The target is a MobA-like NTP transferase domain-containing protein from Alteromonadaceae.

Target sequence: MGLDRREILSHETAGLVLCGGKSSRMGRDKSRLTLNGLTLLDATRQTLSGVCEMVYTLGKTDCDFTDLYEDKGPAMALFSMLGQARIQDGARLLVMPVDMPLCTVSCLQAILQESRQRKTSVYTSDAIMPLVICYSKQGMNNLKKCVKDQSSLSLRRLLNCFGCEAVALPQFTDELMNVNNPDDWQRVLDISACE

Starting minibinder sequence: MTEEDRRAIEAFRGAFRALSPEQKERVGEVATLGAAAIIEARRRLAEAESDEERERIRAEMREVARRTREFLEREARR

Backbone model:
């Protein structure tokens, strides 16, 4: 089951869903958990499709790209995807995890616009993700050296290899939240006017 | 928000703080999925073309919220 790598190279912007994560312990893949027939993967892919013509998945199994470095964090997963794909200089990869259910097309559009205006990779100052990698062969070469010299890799170090800027999007504070605790859950109910 | 709702939230917060890292992760996963379901229903609500359809979707949202809250409360007691 091969991915057509040329499709990524032919698009200015592609979306990438990070299906794996720290919550995959005990063999559970939270991207595939379902409620009322909805998975987090499906919801995330749907939001990205509002901004990107092509959306790919990266993860453990049954994904467009395989995370070759499981349990080494999202940066190493991205490193493995970048090695599997053929990407033109200047192409943008909009990366989104499955644990940001409030993130909207408008929020993603704003992040992409920041990357375009600044002509660089960007990440959100509060949440790090969603993020945009503005690909370059030089950035990939920098990243390969970084990985060769280190036993671990952070998202910020990965982005620095391509040149990056932090952006603040205070108008999207709710859209950028994770939902991890009772206060977060109450916030979701308040936003949704659900009782 | 009723006083009963406020007391329930405070009790949940207290129970949550005592959970193991694994239990906290499970609570987060369920809460995330519940949030995704509510947000998807809200998107459908905005596109609904009849009052009957809108009420059906609102009822779905309330049921998702209720089921999610009950599960979160059970996890917090374990």
């Amino acid at each position: 089951m091969g991915l057509d790598r040329r499709e990524i190279l032919s698009h200015e912007t592609a979306g990438l869903v990070l299906c794996g994560g720290k919550s995959s312990r005990m063999g559970r893949d939270k991207s595939r958990l379902t409620l009322n027939g909805l998975t987090l993967l499906d919801a995330t892919r749907q939001t990205l499709s509002g901004v990107c013509e092509m959306v790919y998945t990266l993860g453990k199994t049954d994904c467009d790209f395989t995370d070759l470095y499981e349990d080494k964090g999202p940066a190493m997963a991205l490193f493995s995807m970048l090695g599997q794909a053929r990407i033109q200089d200047g192409a943008r990869l909009l990366v989104m995890p499955v644990d940001m259910p409030l993130c909207t097309v408008s929020c993603l559009q704003a992040i992409l616009q920041e990357s375009r205006q600044r002509k660089t990779s960007v990440y959100t100052s509060d949440a790090i993700m969603p993020l945009v990698i503005c690909y370059s062969k030089q950035g990939m070469n920098n990243l390969k050296k970084c990985v060769k010299d280190q036993s671990s890799l952070s998202l910020r170090r990965l982005l620095n290899c391509f040149g990056c800027e932090a952006v603040a999007l205070p108008q999207f504070t709710d859209e950028l939240m994770n939902v991890n605790n009772p206060d977060d859950w109450q916030r979701v109910l308040d936003i949704s006017a659900c009782e | 928000m009723t006083e009963e709702d406020r007391r329930a939230i405070e009790a949940f917060r207290g129970a949550f703080r005592a959970l193991s890292p694994e239990q906290k992760e499970r609570v987060g996963e369920v809460a995330t999925l519940g949030a995704a379901a509510i947000i998807e229903a809200r998107r459908r609500l905005a596109e609904a073309e009849s009052d009957e359809e809108r009420e059906r979707i609102r009822a779905e949202m309330r049921e998702v919220a209720r089921r999610t809250r009950e599960f979160l409360e059970r996890e917090a007691r374990r």

Every structure and binding effect described here is computed rather than measured.

The first design makes the binder changes E25I, A35L and E40R. In the starting binder, E25 hydrogen-bonds to the backbone of target S23, A35 rests against target P101, V179 and V188, and E40 meets target L38. The predicted binding outcome, relative to the start, is a large loss. The binder sits differently, with I25 on target P182, L35 on target V188 and L189, and R40 hydrogen-bonded to the backbone of target P101. Leucine may be too large for the alanine's site. The starting binder remains the current lead.

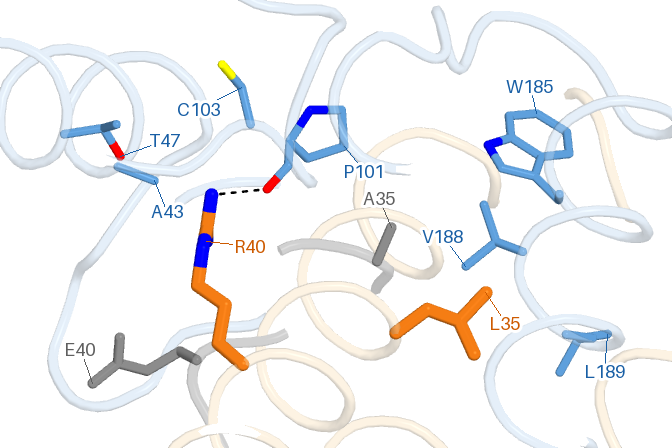
A35L and E40R near target P101, V188 and L189, with old side chains in gray, new ones in orange and target residues in blue. These views use one predicted model apiece and draw its polar contacts as dashes; the text goes by what most predictions agree on, which may be fewer bonds.

The second design combines I9V, A36Q and E60D. Binder I9 contacts target Q186, A36 grazes target L38, L40 and P101, and E60 just reaches target N36. With these changes, the binder is predicted to bind far less avidly. No reliable placement emerges, so contacts cannot explain the result, although a long, polar glutamine may fit poorly in the nonpolar surroundings of position 36.

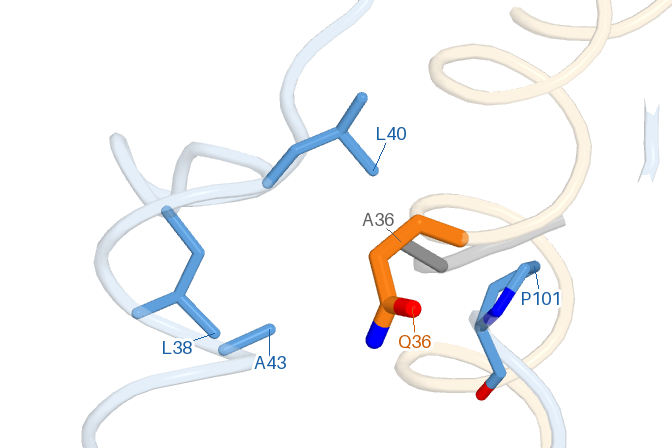
A36Q beside target L38, L40, A43 and P101.

The third design carries F12Y and E29R. Binder F12 lies against target P182, while E29 hydrogen-bonds to target S23, touches target K30 and forms a salt bridge with target R28. Predicted binding suffers badly, and the arrangement of the complex is uncertain. Reversing a charge beside two basic target residues is a plausible cause, but the added hydroxyl at position 12 could also contribute.

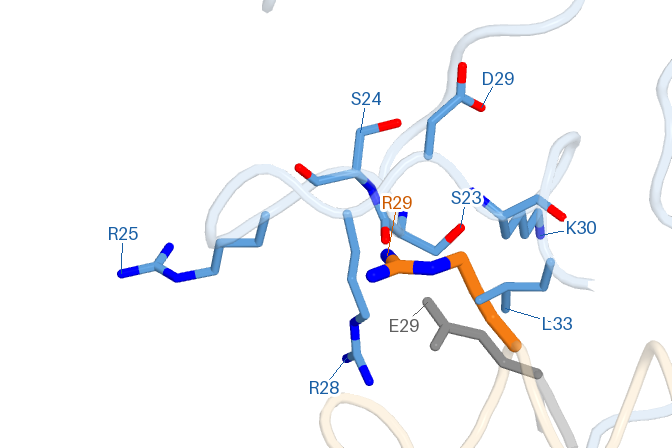
E29R, overlaid on the earlier design's placement, near target S23, R28 and K30.

The next design pairs E29D with A35M, altering the binder's partner for target R28 and the alanine facing target P101, V179 and V188. What the pair does is sharply reduce predicted binding. There is no dependable model of the new contacts. Aspartate keeps the charge with less reach, and methionine may crowd a closely fitting surface.

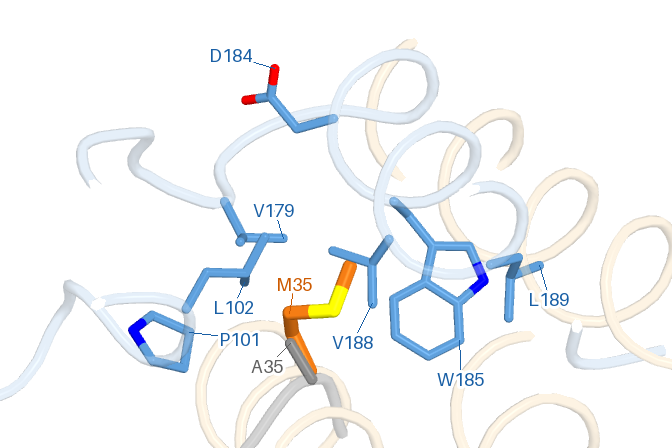
A35M, overlaid on the earlier design's placement, near target P101, V179 and V188.

D5E, R13K and E40T come next. Binder D5 has no consistent target contact, R13 touches target P182 and forms a salt bridge with target D183, and E40 meets target L38. Against the current lead, the computed outcome is a large loss. K13 keeps the salt bridge but leaves target P182, and T40 only brushes target L38. Elsewhere, binder E25 loses its hydrogen bond and R26 moves away from target R28, while binder R42 gains a hydrogen bond to the backbone of target S192. Thinner packing at positions 13 and 40 may account for the decline.

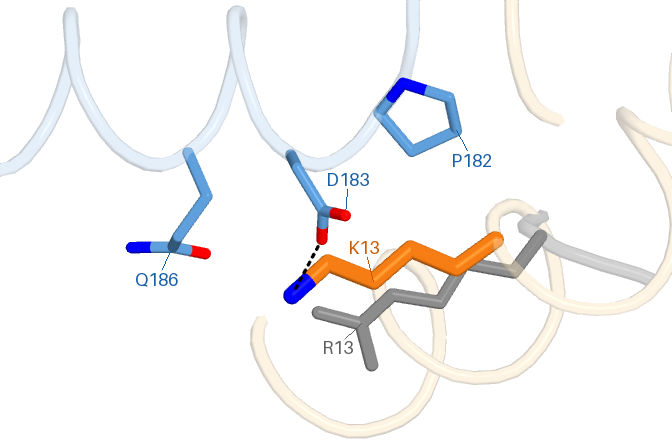
R13K beside target P182, D183 and Q186.

The sixth design introduces R13Y, R67W and T68Y. Binder R13 pairs with target D183, R67 skims target L35 and N36, and T68 leans on target W185. With these changes, the binder is expected to bind much less avidly. It cannot be placed with confidence. Tyrosine cannot keep the salt bridge, and three new aromatic side chains may be hard to accommodate.

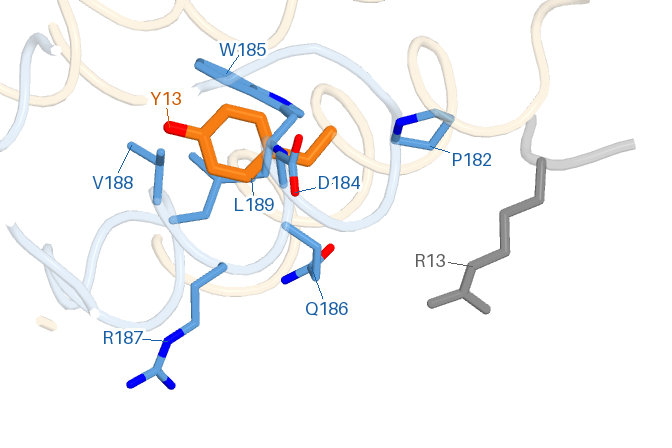
R13Y, overlaid on the earlier design's placement, near target P182, W185 and Q186.

The seventh design combines F16G and L72F. Binder F16, in the first helix, contacts target N181 and P182, and L72, in the third, contacts target W185. Predicted binding improves. G16 makes no lasting contact, but F72 spans target P182 and W185. Binder V27, A31 and I38 gain contacts with target P182, N181 and L189, respectively. Binder R13 leaves target P182, and binder R26 no longer sits by the like-charged target R28. Removing one ring and adding another may let the helices settle more closely on the target, though neither change is tested alone. Both carry forward in the current lead.

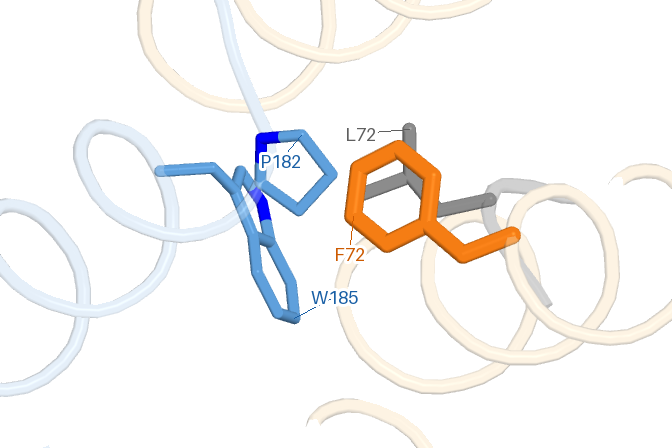
L72F beside target P182 and W185.

The eighth design adds E29R and A36R. In the current lead, E29 touches target L33, and A36 lightly meets target L38, L40 and P101. The effect of the two arginines is to reduce modelled binding. R29 hydrogen-bonds to target S23 and R36 presses against target A43 and P101, while binder A65 loses contact with target L189. Placing a bulky, charged group against a nonpolar patch may cost more than the new contacts return.

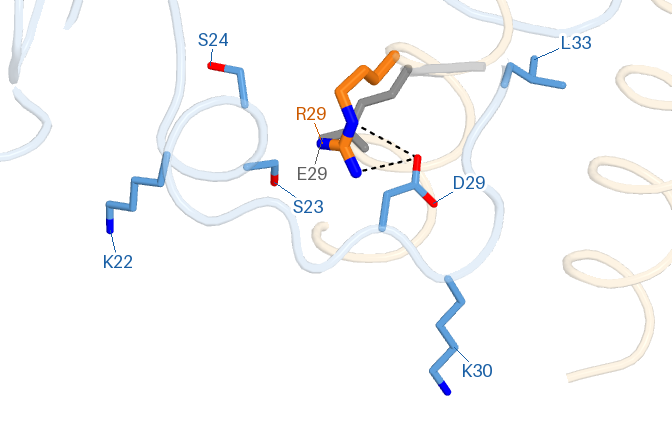
E29R near target S23, K30 and L33.

L33V and A35V follow, both in the binder's second helix. Binder L33 nestles against target L33, L35 and L40, and binder A35 against target P101 and V188. The predicted outcome, compared with the current lead, is a large loss. No trustworthy structure shows why. Valine shortens one hydrophobic side chain and widens the other, and its branching near the backbone is generally less favorable in a helix.

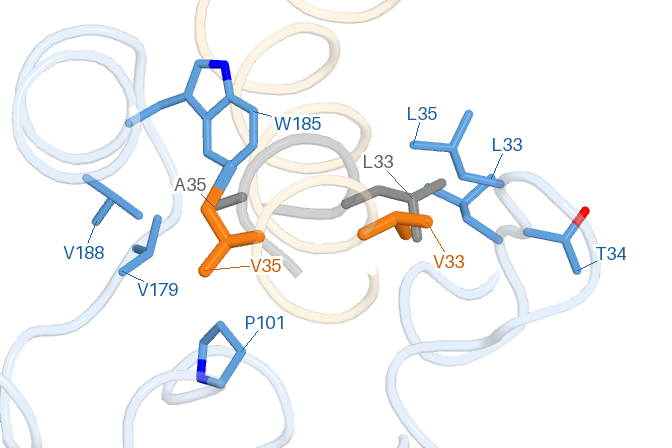
Binder changes L33V and A35V near target L33, L35, P101 and V188.

The tenth design makes T32V, A36S and E40Q. Binder T32 contacts target L40 and D99 and hydrogen-bonds to the backbone of target V179. Binder A36 grazes target L38, L40 and P101, and E40 lies on target L38. With these changes, the binder is predicted to bind more avidly. V32 gives up the hydrogen bond but fits against target K30, L40, D99 and V179, while S36 makes only light contact. Q40 touches target G37 and L38 and hydrogen-bonds to the latter's backbone, and binder A37 now reaches target N36. Broader packing by valine and a hydrogen-bond donor in glutamine may both help, but their effects are not separated. This design becomes the current lead.

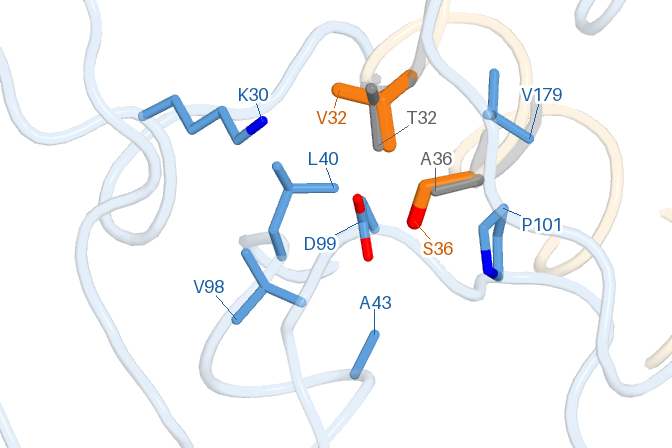
T32V and A36S among target K30, L40, D99, P101 and V179.

The next design carries F12L and F72L. Both binder rings contact target P182, and F72 also meets target W185. Computed binding suffers heavily. The binder adopts a different placement, with L12 on target L189 and L72 lacking a stable contact. The rings probably help seat the binder at the start of this target helix, perhaps more so now that binder F16 is gone.

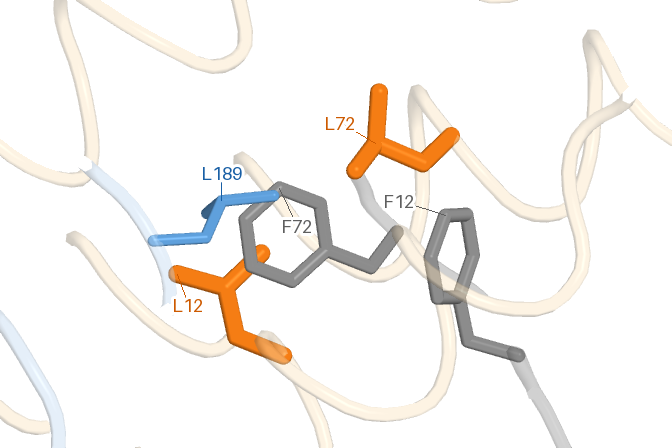
F72L and F12L with target L189, the old binder overlaid on the new placement.

The twelfth design pairs A35V with S36F. Binder A35 sits against target V179 and V188, and S36 skims target L40, A43 and P101. What these changes do is greatly reduce predicted binding. The binder shifts, putting V35 against target W185 and V188 and F36 against target L40, A43 and P101. Binder E29, A37 and I39 lose their respective contacts with target K30, N36 and P101. The added bulk appears to push the second helix out of position.

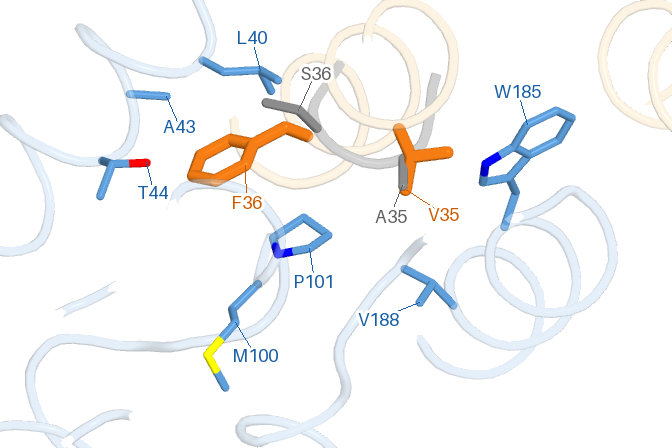
A35V and S36F near target L40, A43, P101, W185 and V188.

In the thirteenth design, V27Y and I38V alter binder residues that contact target P182 and L189, respectively. The modelled outcome against the current lead is a large loss. The binding geometry is unresolved, so crowding by tyrosine and the shorter reach of valine remain only possibilities.

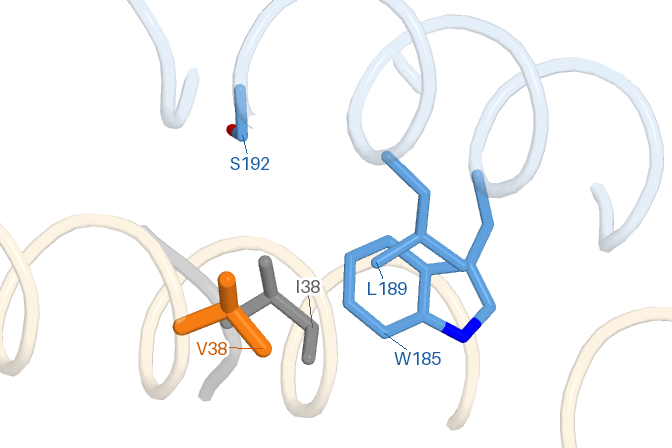
I38V near target W185, L189 and S192.

The fourteenth design introduces V30F, A31L and R69Y. Binder V30 just reaches target L35, A31 rests on target N181, and R69 lies along target W185. With these changes, the binder is expected to bind far less avidly. Its position on the target is uncertain, though the larger side chains at positions 30 and 31 could obstruct the close approach of the second helix.

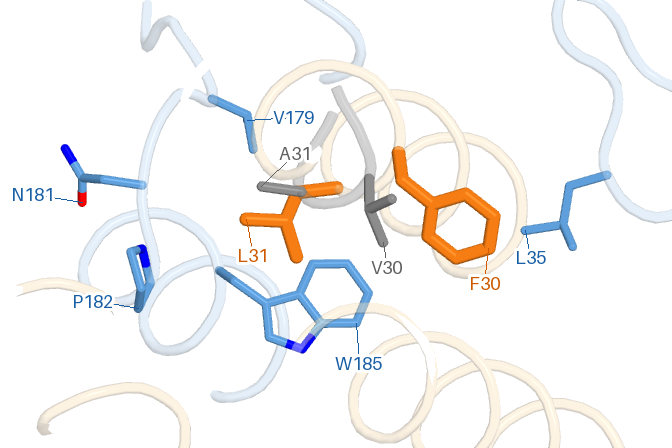
A31L and V30F near target L35, N181 and P182.

Another design combines A37E with R69Y, at binder positions that touch target N36 and W185, respectively. Predicted binding suffers. E37 contacts target L35 and hydrogen-bonds to the side chain and backbone of target N36, while Y69 contacts target W185 and L189 and hydrogen-bonds to target Q186. Further packing appears elsewhere, but binder Q40 loses its hydrogen bond to target L38. With so much gained, the contacts do not readily explain the decline. The milder loss here does suggest that V30F or A31L contributes to the preceding result.

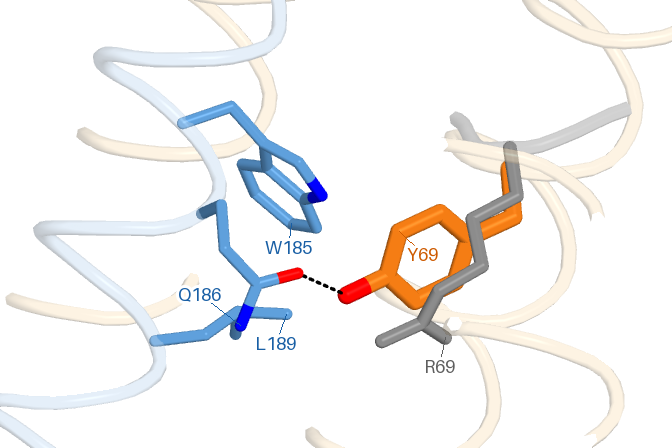
R69Y beside target W185, Q186 and L189.

The best design overall is the tenth, which carries F16G, T32V, A36S, E40Q and L72F. It is predicted to bind far better than the starting binder, and its interface is modelled with confidence.

Final sequence: MTEEDRRAIEAFRGAGRALSPEQKERVGEVAVLGASAIIQARRRLAEAESDEERERIRAEMREVARRTREFFEREARR

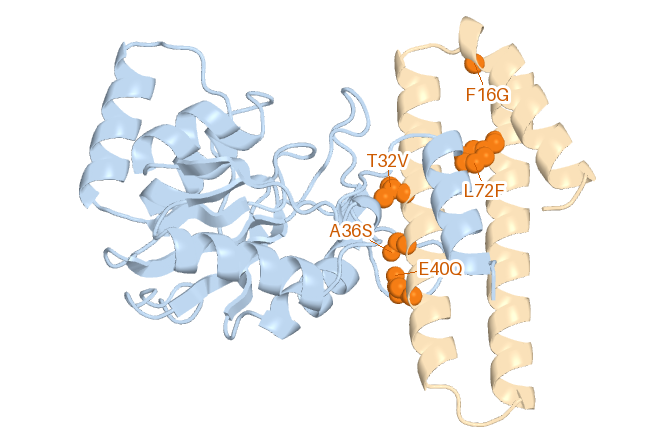
The final complex, with the target in pale blue, the binder in pale orange and side chains that differ from the start as orange spheres.

The predictions favor a binder whose second helix presents a closely fitted, mostly nonpolar face. Binder V32 and L33 cover the area around target L40, I38 meets target L189, and I39 meets target P101, L102 and V188. Small residues suit the positions between them, with alanine at 35 and alanine or serine at 36. Around target P182 and W185, the favored arrangement has phenylalanine at binder positions 12 and 72, paired with glycine at 16 and supported by binder V27, A31, T68 and R69. Polar side chains complete the interface: binder R13 pairs with target D183, and binder Q40, R42 and R43 hydrogen-bond to the target backbone at L38, S192 and C103, respectively.

The predictions most consistently disfavor bulky residues at binder positions 35 and 36. Designs also fare worse when they enlarge positions 27, 30 or 31, shorten L33 or I38, exchange the two phenylalanines for leucine, or replace R13, E29 or R69. Because every design makes several changes, these preferences are inferences, but together they favor preserving the fit of the helices over simply adding contacts.